Mutating a Minibinder Against a Streptomyces Transcriptional Regulator

The target was a helix-turn-helix transcriptional regulator from Streptomyces, or possibly one domain of it.

Target sequence: MPPVRTSNNRTLRDIAGEAREVIERGVEDPDISPVLIARTLGISVRTLHRSFSTTGESVMALVRRRRLQKAHEDLVQSGDIAKVSEIAARWLFSDASHFIRNFKSIYGATPAAYLRSLKNTRDS

Starting minibinder sequence: SKKEAKKEFEKLKEEAKKAMKEGGKKMHKEAEKIKEELMKVFEKHKDLFSPPSKKVMKKFQKYKKKHPEDLEDPDIALEILMFLLEKLIKLLQ

Here is the predicted structure of the unmutated complex.
């Protein structure tokens, strides 16, 4: 059995929580990476990945999901379907097909269709 | 010229915006029209396009072959075309 690390009383759950906070602060940073996050927390990349092993999503999958959530917030706030690509770029989505498919997967419609459905619901 | 190509893409971008705002049954027809015109404008001016622009178009062609069903959905099609047009315009300066 590998020895239990006892150096600072940080559990893997504590580390995952700290990493989520770092991700939230750095969600707009194009250079965010597992290496950068681990360095910020004073841990190894291996420990960082291990802290996420039971969450069902990798560190970078979380970064992308948070960026998608931020894009959704901006879209709803603007209400302007003409700004979809600008907002996607702001949140570092360089691949249009991945953005649109991921948005549809989570929110049930493409960005523009989503905004139109919100307007139609209010107008009806 | 680069200015002419940019102007033609800007026009298609405005058409895409209008179709996306209006929605409805016309979206399919408009998406097909804009897709065809985009390809014509790119081909007409292809000697003006830098390697990054050609890479963007190659990626779009690869996407069309991989996921043709996406382009049958006019919401997806128009949003993809909008992204493509914005990128091509930016790369022309």
């Amino acid at each position: 059995m590998p020895p239990v690390r006892t150096s600072n009383n940080r559990t893997l759950r504590d580390i995952a929580g700290e990493a989520r906070e770092v991700i939230e602060r750095g969600v707009e940073d194009p250079d965010i990476s597992p290496v950068l996050i681990a360095r910020t927390l004073g841990i190894s990349v291996r420990t960082l990945h291990r802290s996420f092993s039971t969450t069902g999503e990798s560190v970078m999958a979380l970064v992308r999901r948070r960026r998608l959530q931020k894009a959704h917030e901006d879209l709803v706030q603007s209400g302007d379907i003409a700004k979809v690509s600008e907002i996607a770029a702001r949140w570092l989505f360089s691949d249009a097909s991945h953005f649109i498919r991921n948005f549809k997967s989570i929110y049930g419609a493409t960005p523009a269709a989503y905004l139109r459905s919100l307007k139609n619901t209010r107008d009806s | 010229s680069k200015k002419e190509a940019k102007k033609e893409f800007e026009k298609l971008k405005e058409e895409a915006k209008k179709a996306m705002k209006e929605g409805g049954k016309k979206m399919h027809k408009e998406a097909e029209k804009i897709k065809e015109e985009l390809m014509k404008v790119f081909e007409k001016h292809k000697d003006l396009f830098s390697p990054p622009s050609k890479k963007v178009m190659k990626k779009f062609q690869k996407y069309k072959k991989k996921h043709p069903e996406d382009l049958e959905d006019p919401d997806i099609a128009l949003e993809i075309l909008m992204f493509l047009l914005e990128k091509l315009i930016k790369l022309l300066q």

All structures and binding changes described here were computer predictions, not experimental observations.

The first mutant changed the binder's G to A at position 23, I to V at position 76 and E to Q at position 79. G23, in a loop, grazed target R116. In helix 5, I76 lay against target I100, while E79 packed on target I100, P111 and A112 and hydrogen-bonded to T110 and the A112 backbone. The combination was predicted to be deleterious, and no reliable binding pose emerged. An amide at position 79 may have been a poorer hydrogen-bond acceptor than the carboxylate, but the three mutations could not be judged separately. The starting design remained the current lead.

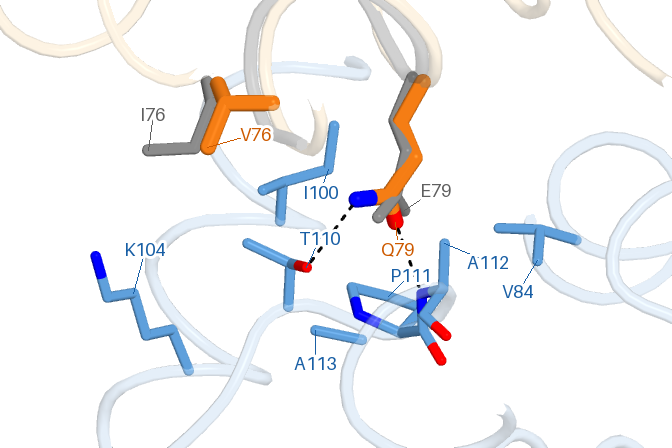
E79Q and I76V near target I100, T110, P111 and A112, with old side chains in gray, new ones in orange and target residues in blue. Only one of the repeated predictions is pictured each time, with dashes for its possible hydrogen bonds; only those that persist from model to model count as bonds in the text.

The next mutant changed E to Y at position 86 in helix 5, where the glutamate hydrogen-bonded to target S85. This was expected to reduce affinity, and it was not kept. The model could not place the mutant with confidence, so it was unclear whether the bulky ring or the loss of the glutamate mattered more.

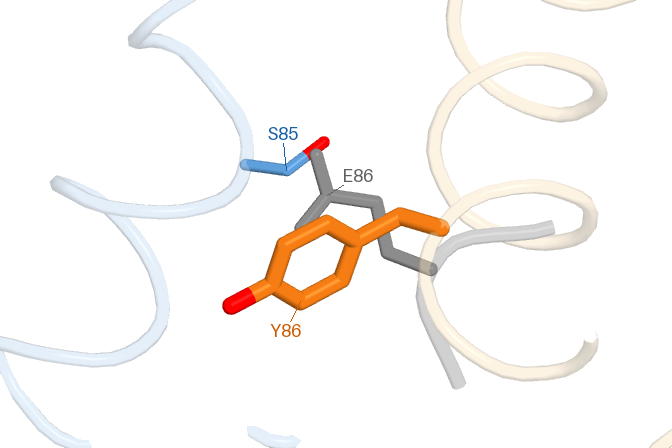
E86Y beside target S85.

Three mutations were then combined: Y to D at position 63, F to I at position 83 and E to M at position 86. Binder Y63, in helix 3, rested on target S97, and E86 bonded to target S85. F83, in helix 5, occupied a largely nonpolar patch formed by target V84, S85, A88, A96, F99 and I100. The set was predicted to destabilize the complex and was dropped. No dependable pose was found. Isoleucine might have filled the patch less completely than a phenyl ring, although either accompanying mutation could have been responsible.

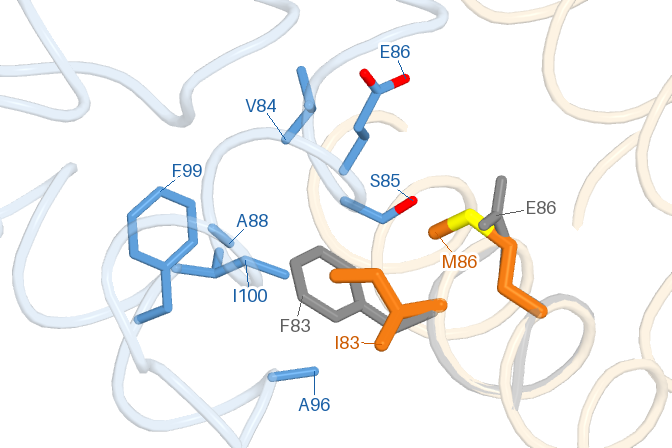
F83I and E86M, laid onto the earlier design's pose, near target V84, S85, A88, A96, F99 and I100.

Another mutant changed E to T at position 86, again replacing the hydrogen-bond partner of target S85. The predicted effect was neutral, and the current lead stood. The shorter threonine only brushed S85, which suggested that the glutamate's hydrogen bond contributed little.

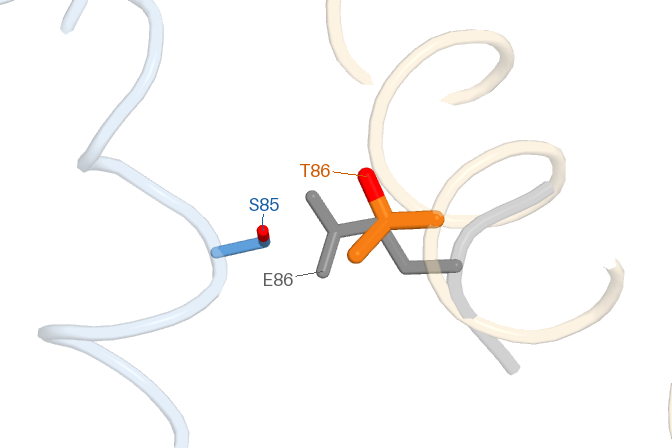
E86T beside target S85.

At position 75 in helix 5, D was changed to Y. The aspartate had packed against target T110 and A113 and formed a salt bridge with R116. A large reduction in affinity was expected, and the mutation was discarded. The binding pose became uncertain. A plausible reading was that the ring was too large for a site suited to a short polar partner of the arginine.

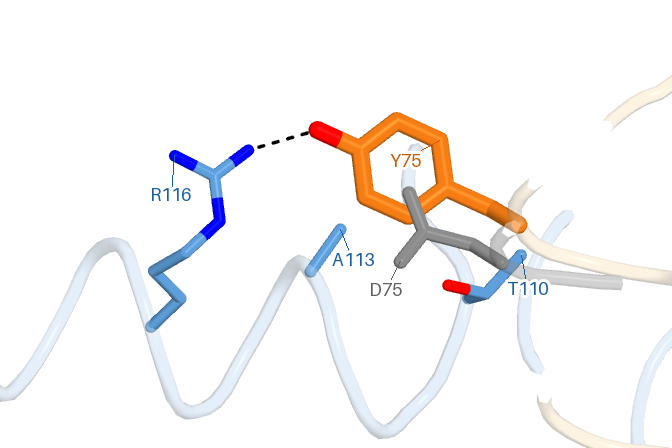
D75Y near target T110, A113 and R116.

The following mutant changed K to E at position 21 in helix 1, where the lysine made only glancing contact with target I81 and R116. This mutation was predicted to enhance affinity, and the mutant became the current lead. Glutamate touched the same residues just as lightly, so the contacts did not explain the gain. Reversing a positive charge near R116 may have made the electrostatics more favorable.

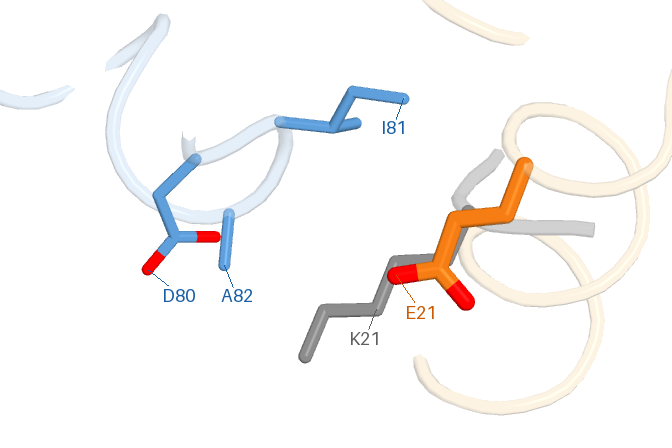
K21E near target D80, I81 and A82.

On this background came E to R at position 21, F to V at position 83 and E to L at position 86. Binder E21 skimmed target I81 and R116, F83 sat in the nonpolar patch around target V84, A88, A96 and I100, and E86 bonded to target S85. Together the mutations were predicted to be deleterious, and none was retained. The model gave no trustworthy pose. Restoring a positive charge near R116 and shrinking the side chain at position 83 were both possible causes, but neither was isolated.

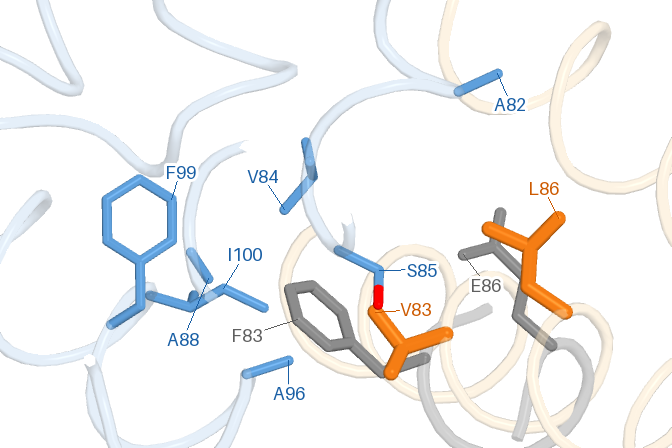
F83V and E86L near target V84, S85, A88, A96, F99 and I100.

The next mutant carried K to E at position 17, D to S at position 73 and F to Y at position 83. Binder K17, in helix 1, lay against target A82, the loop residue D73 formed a salt bridge with target K104, and F83 filled its nonpolar patch. The model predicted strong destabilization of the complex, so the current lead was unchanged. No convincing pose remained. Serine could not form the salt bridge, and a tyrosine hydroxyl can be costly to bury among nonpolar groups, but the share of each mutation was unknown.

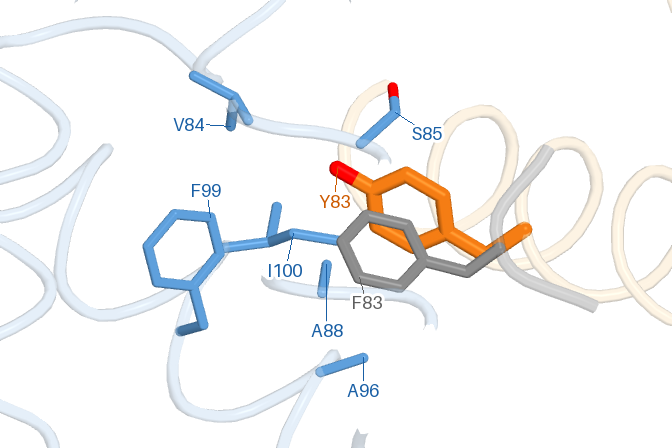
F83Y among target V84, S85, A88, A96, F99 and I100.

In helix 1, M was changed to L at position 20. The methionine packed against target I81 and A112, with a backbone hydrogen bond linking it to R116. The mutation was predicted to be beneficial and joined E21 in the current lead. Leucine preserved all these contacts, so no new interaction accounted for the result. Its less flexible side chain may have fitted the same nonpolar surface at a lower entropic cost.

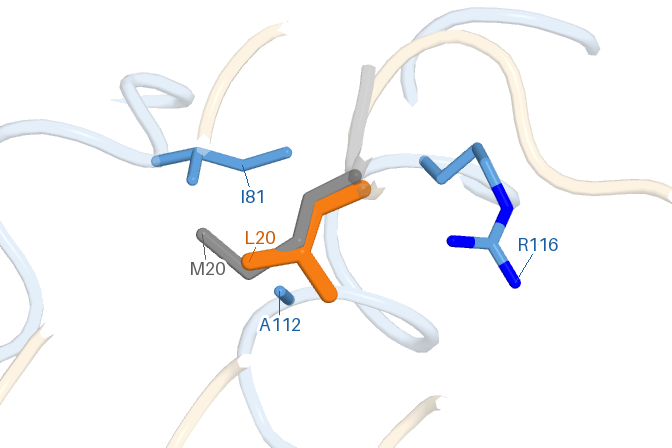
M20L near target I81, A112 and R116.

The neighboring residue was then changed from E to F at position 21. In the current lead, this glutamate rested against target I81. Affinity was expected to fall, and E21 was retained. Phenylalanine kept the I81 contact and also reached target K119, so additional packing was not enough. As with the earlier replacement of lysine, the result was consistent with a preference for negative charge near target R116 and K119.

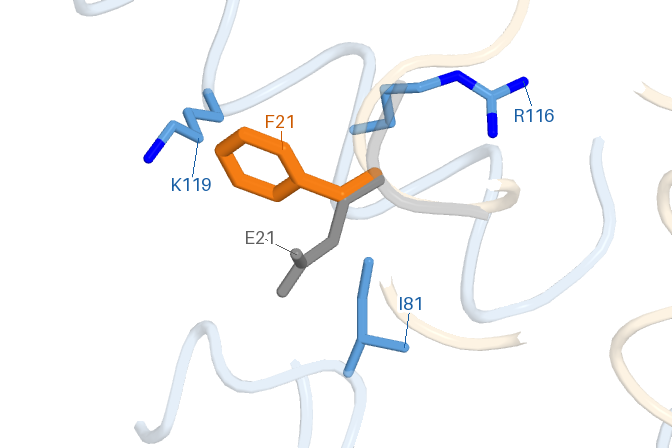
E21F near target I81, R116 and K119.

Another mutant changed K to Y at position 87 in helix 5, where the lysine only just reached target S94. This was predicted to be strongly deleterious and was rejected. The tyrosine found no lasting contact with the target. Elsewhere, binder I76 gained packing on target T110 while binder I80 lost its contact with target A96. Helix 5 may have shifted, although these small differences did not clearly explain so large an effect.

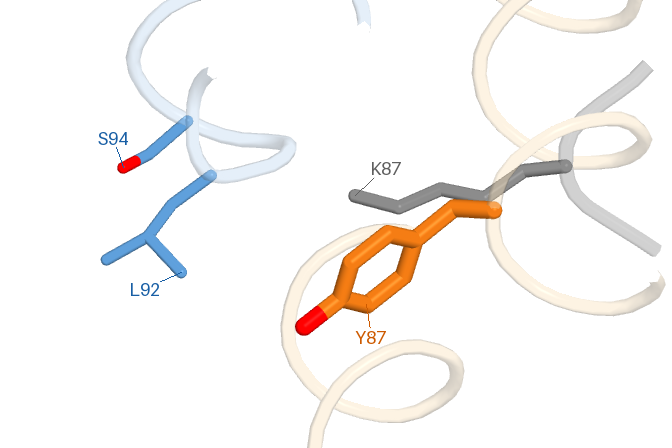
K87Y near target L92 and S94.

The mutation of E to Y at position 86 was next made in the current lead, where the glutamate still hydrogen-bonded to target S85. It was predicted to destabilize the complex and was not adopted. The tyrosine packed against target S85 and the target's own E86, and binder K87 gained a hydrogen bond to the target S94 backbone. However, binder F83 lost contact with target V84 and I100. On this background, accommodating the new ring apparently disturbed the packing of its neighbor.

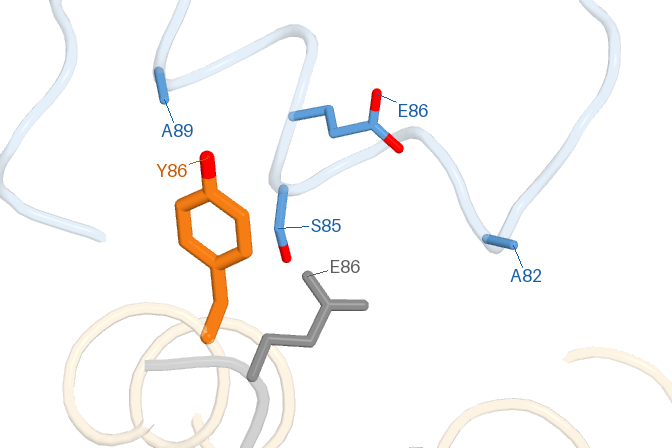
Binder E86Y near target A82, S85, E86 and A89.

In the loop after helix 1, G was changed to Q at position 23. The glycine had only slight contact with target R116. The mutation was expected to reduce affinity sharply, and glycine was kept. Glutamine touched R116 no more firmly, while the distant binder I80 lost its packing on target A96. Glycine permits backbone angles that other residues disfavor, so replacing it may have strained the loop, as alanine might also have done in the first mutant.

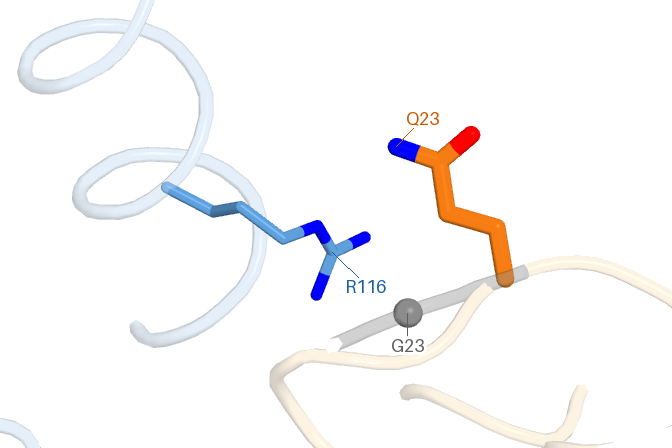
G23Q beside target R116.

The next mutant changed D to N at position 75, replacing the residue that packed on target T110 and A113 and paired with R116. No appreciable change in affinity was predicted, and the current lead kept its aspartate. Asparagine lost the A113 contact but still touched T110, and a hydrogen bond to R116 took the place of the salt bridge. Set beside the tyrosine result, this suggested that compact size and polar bonding mattered more here than charge.

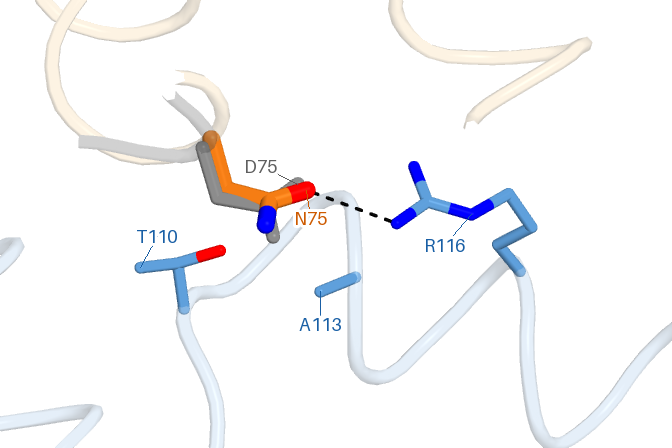
D75N near target T110, A113 and R116.

A further mutant combined K to Y at position 13, K to V at position 17 and E to Y at position 86. In helix 1, binder K13 had no persistent target contact and K17 grazed target I81 and A82, while binder E86 bonded to target S85. The combination was predicted to enhance affinity greatly, and it became the current lead. Y13 hydrogen-bonded to the target A82 backbone, V17 packed against target I81 and A82, and Y86 lay on target S85 and E86. Binder M82 also gained contact with target V84, and K87 bonded to the target S94 backbone, although E21 now sat close to the like-charged target D80.

Binder F83 kept its contacts with target V84 and I100 this time. Because Y86 alone had twice been predicted to be deleterious, the helix 1 mutations probably supplied the gain or allowed the ring to fit. Their individual contributions were not established.

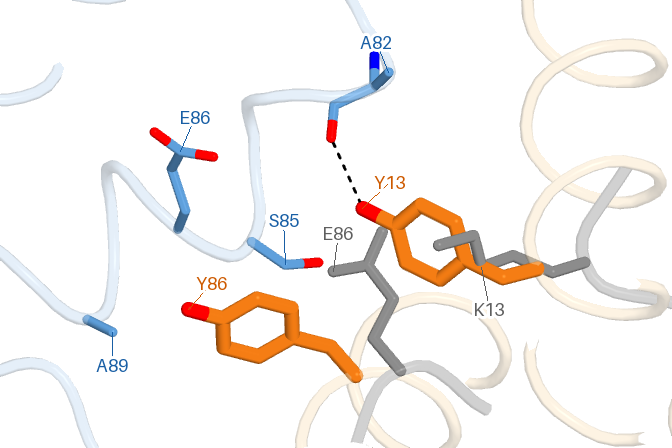
Binder E86Y and K13Y near target A82, S85, E86 and A89.

At position 76, I was then changed to M. In the current lead, the isoleucine lightly touched target I100, K104 and T110. This mutation was predicted to be neutral and was not carried forward. Methionine packed against target I100, but binder E79 lost its own contact with that residue, so one interaction may simply have replaced another.

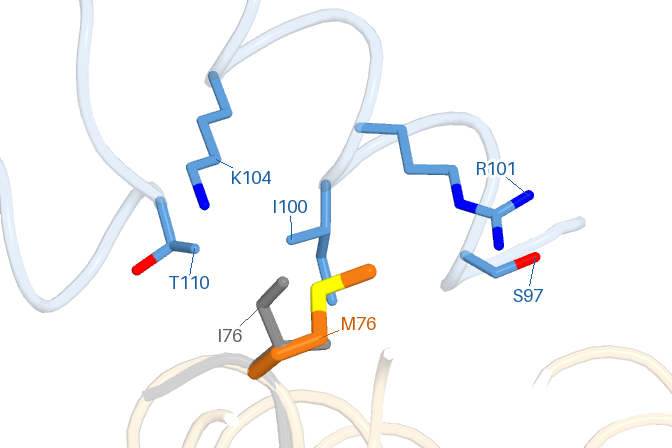
I76M near target S97, I100, R101, K104 and T110.

The best design overall therefore carried five mutations: K to Y at position 13, K to V at position 17, M to L at position 20, K to E at position 21 and E to Y at position 86. Its interface was modelled with confidence, and its predicted affinity was far higher than that of the starting design.

Final minibinder sequence: SKKEAKKEFEKLYEEAVKALEEGGKKMHKEAEKIKEELMKVFEKHKDLFSPPSKKVMKKFQKYKKKHPEDLEDPDIALEILMFLLYKLIKLLQ

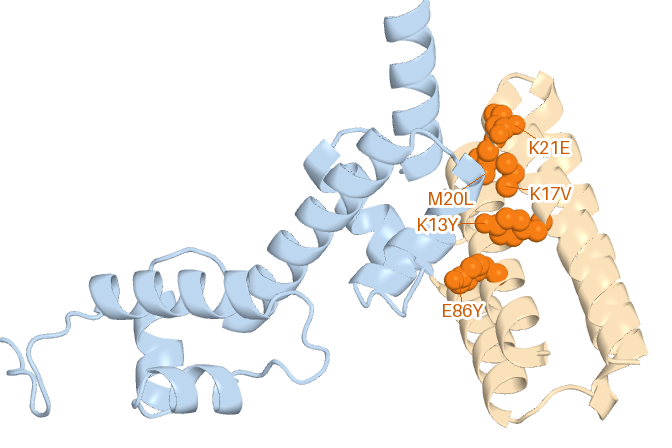
The final complex, with the target in pale blue, the binder in pale orange and side chains that differ from the start as orange spheres.

Overall, the predictions favored a nonpolar center on binder helix 5, with F83 in the patch spanning target V84 to I100, flanked by I80 and M82. Around it, binder E79 hydrogen-bonded to target T110 and A112, and position 75 suited a short polar partner for target R116, either D or N. Binder K59, D70 and D73 formed salt bridges with target D95, R101 and K104, though their individual value was untested. On helix 1, the predictions favored L20 and E21 by target I81, and Y13 and V17 by target A82 as a set with Y86. They argued against aromatic residues at binder positions 21, 75 and 87, against Y86 on its own, and against replacing G23. Every mutant that replaced F83 was also predicted to bind more weakly, although each carried other mutations as well.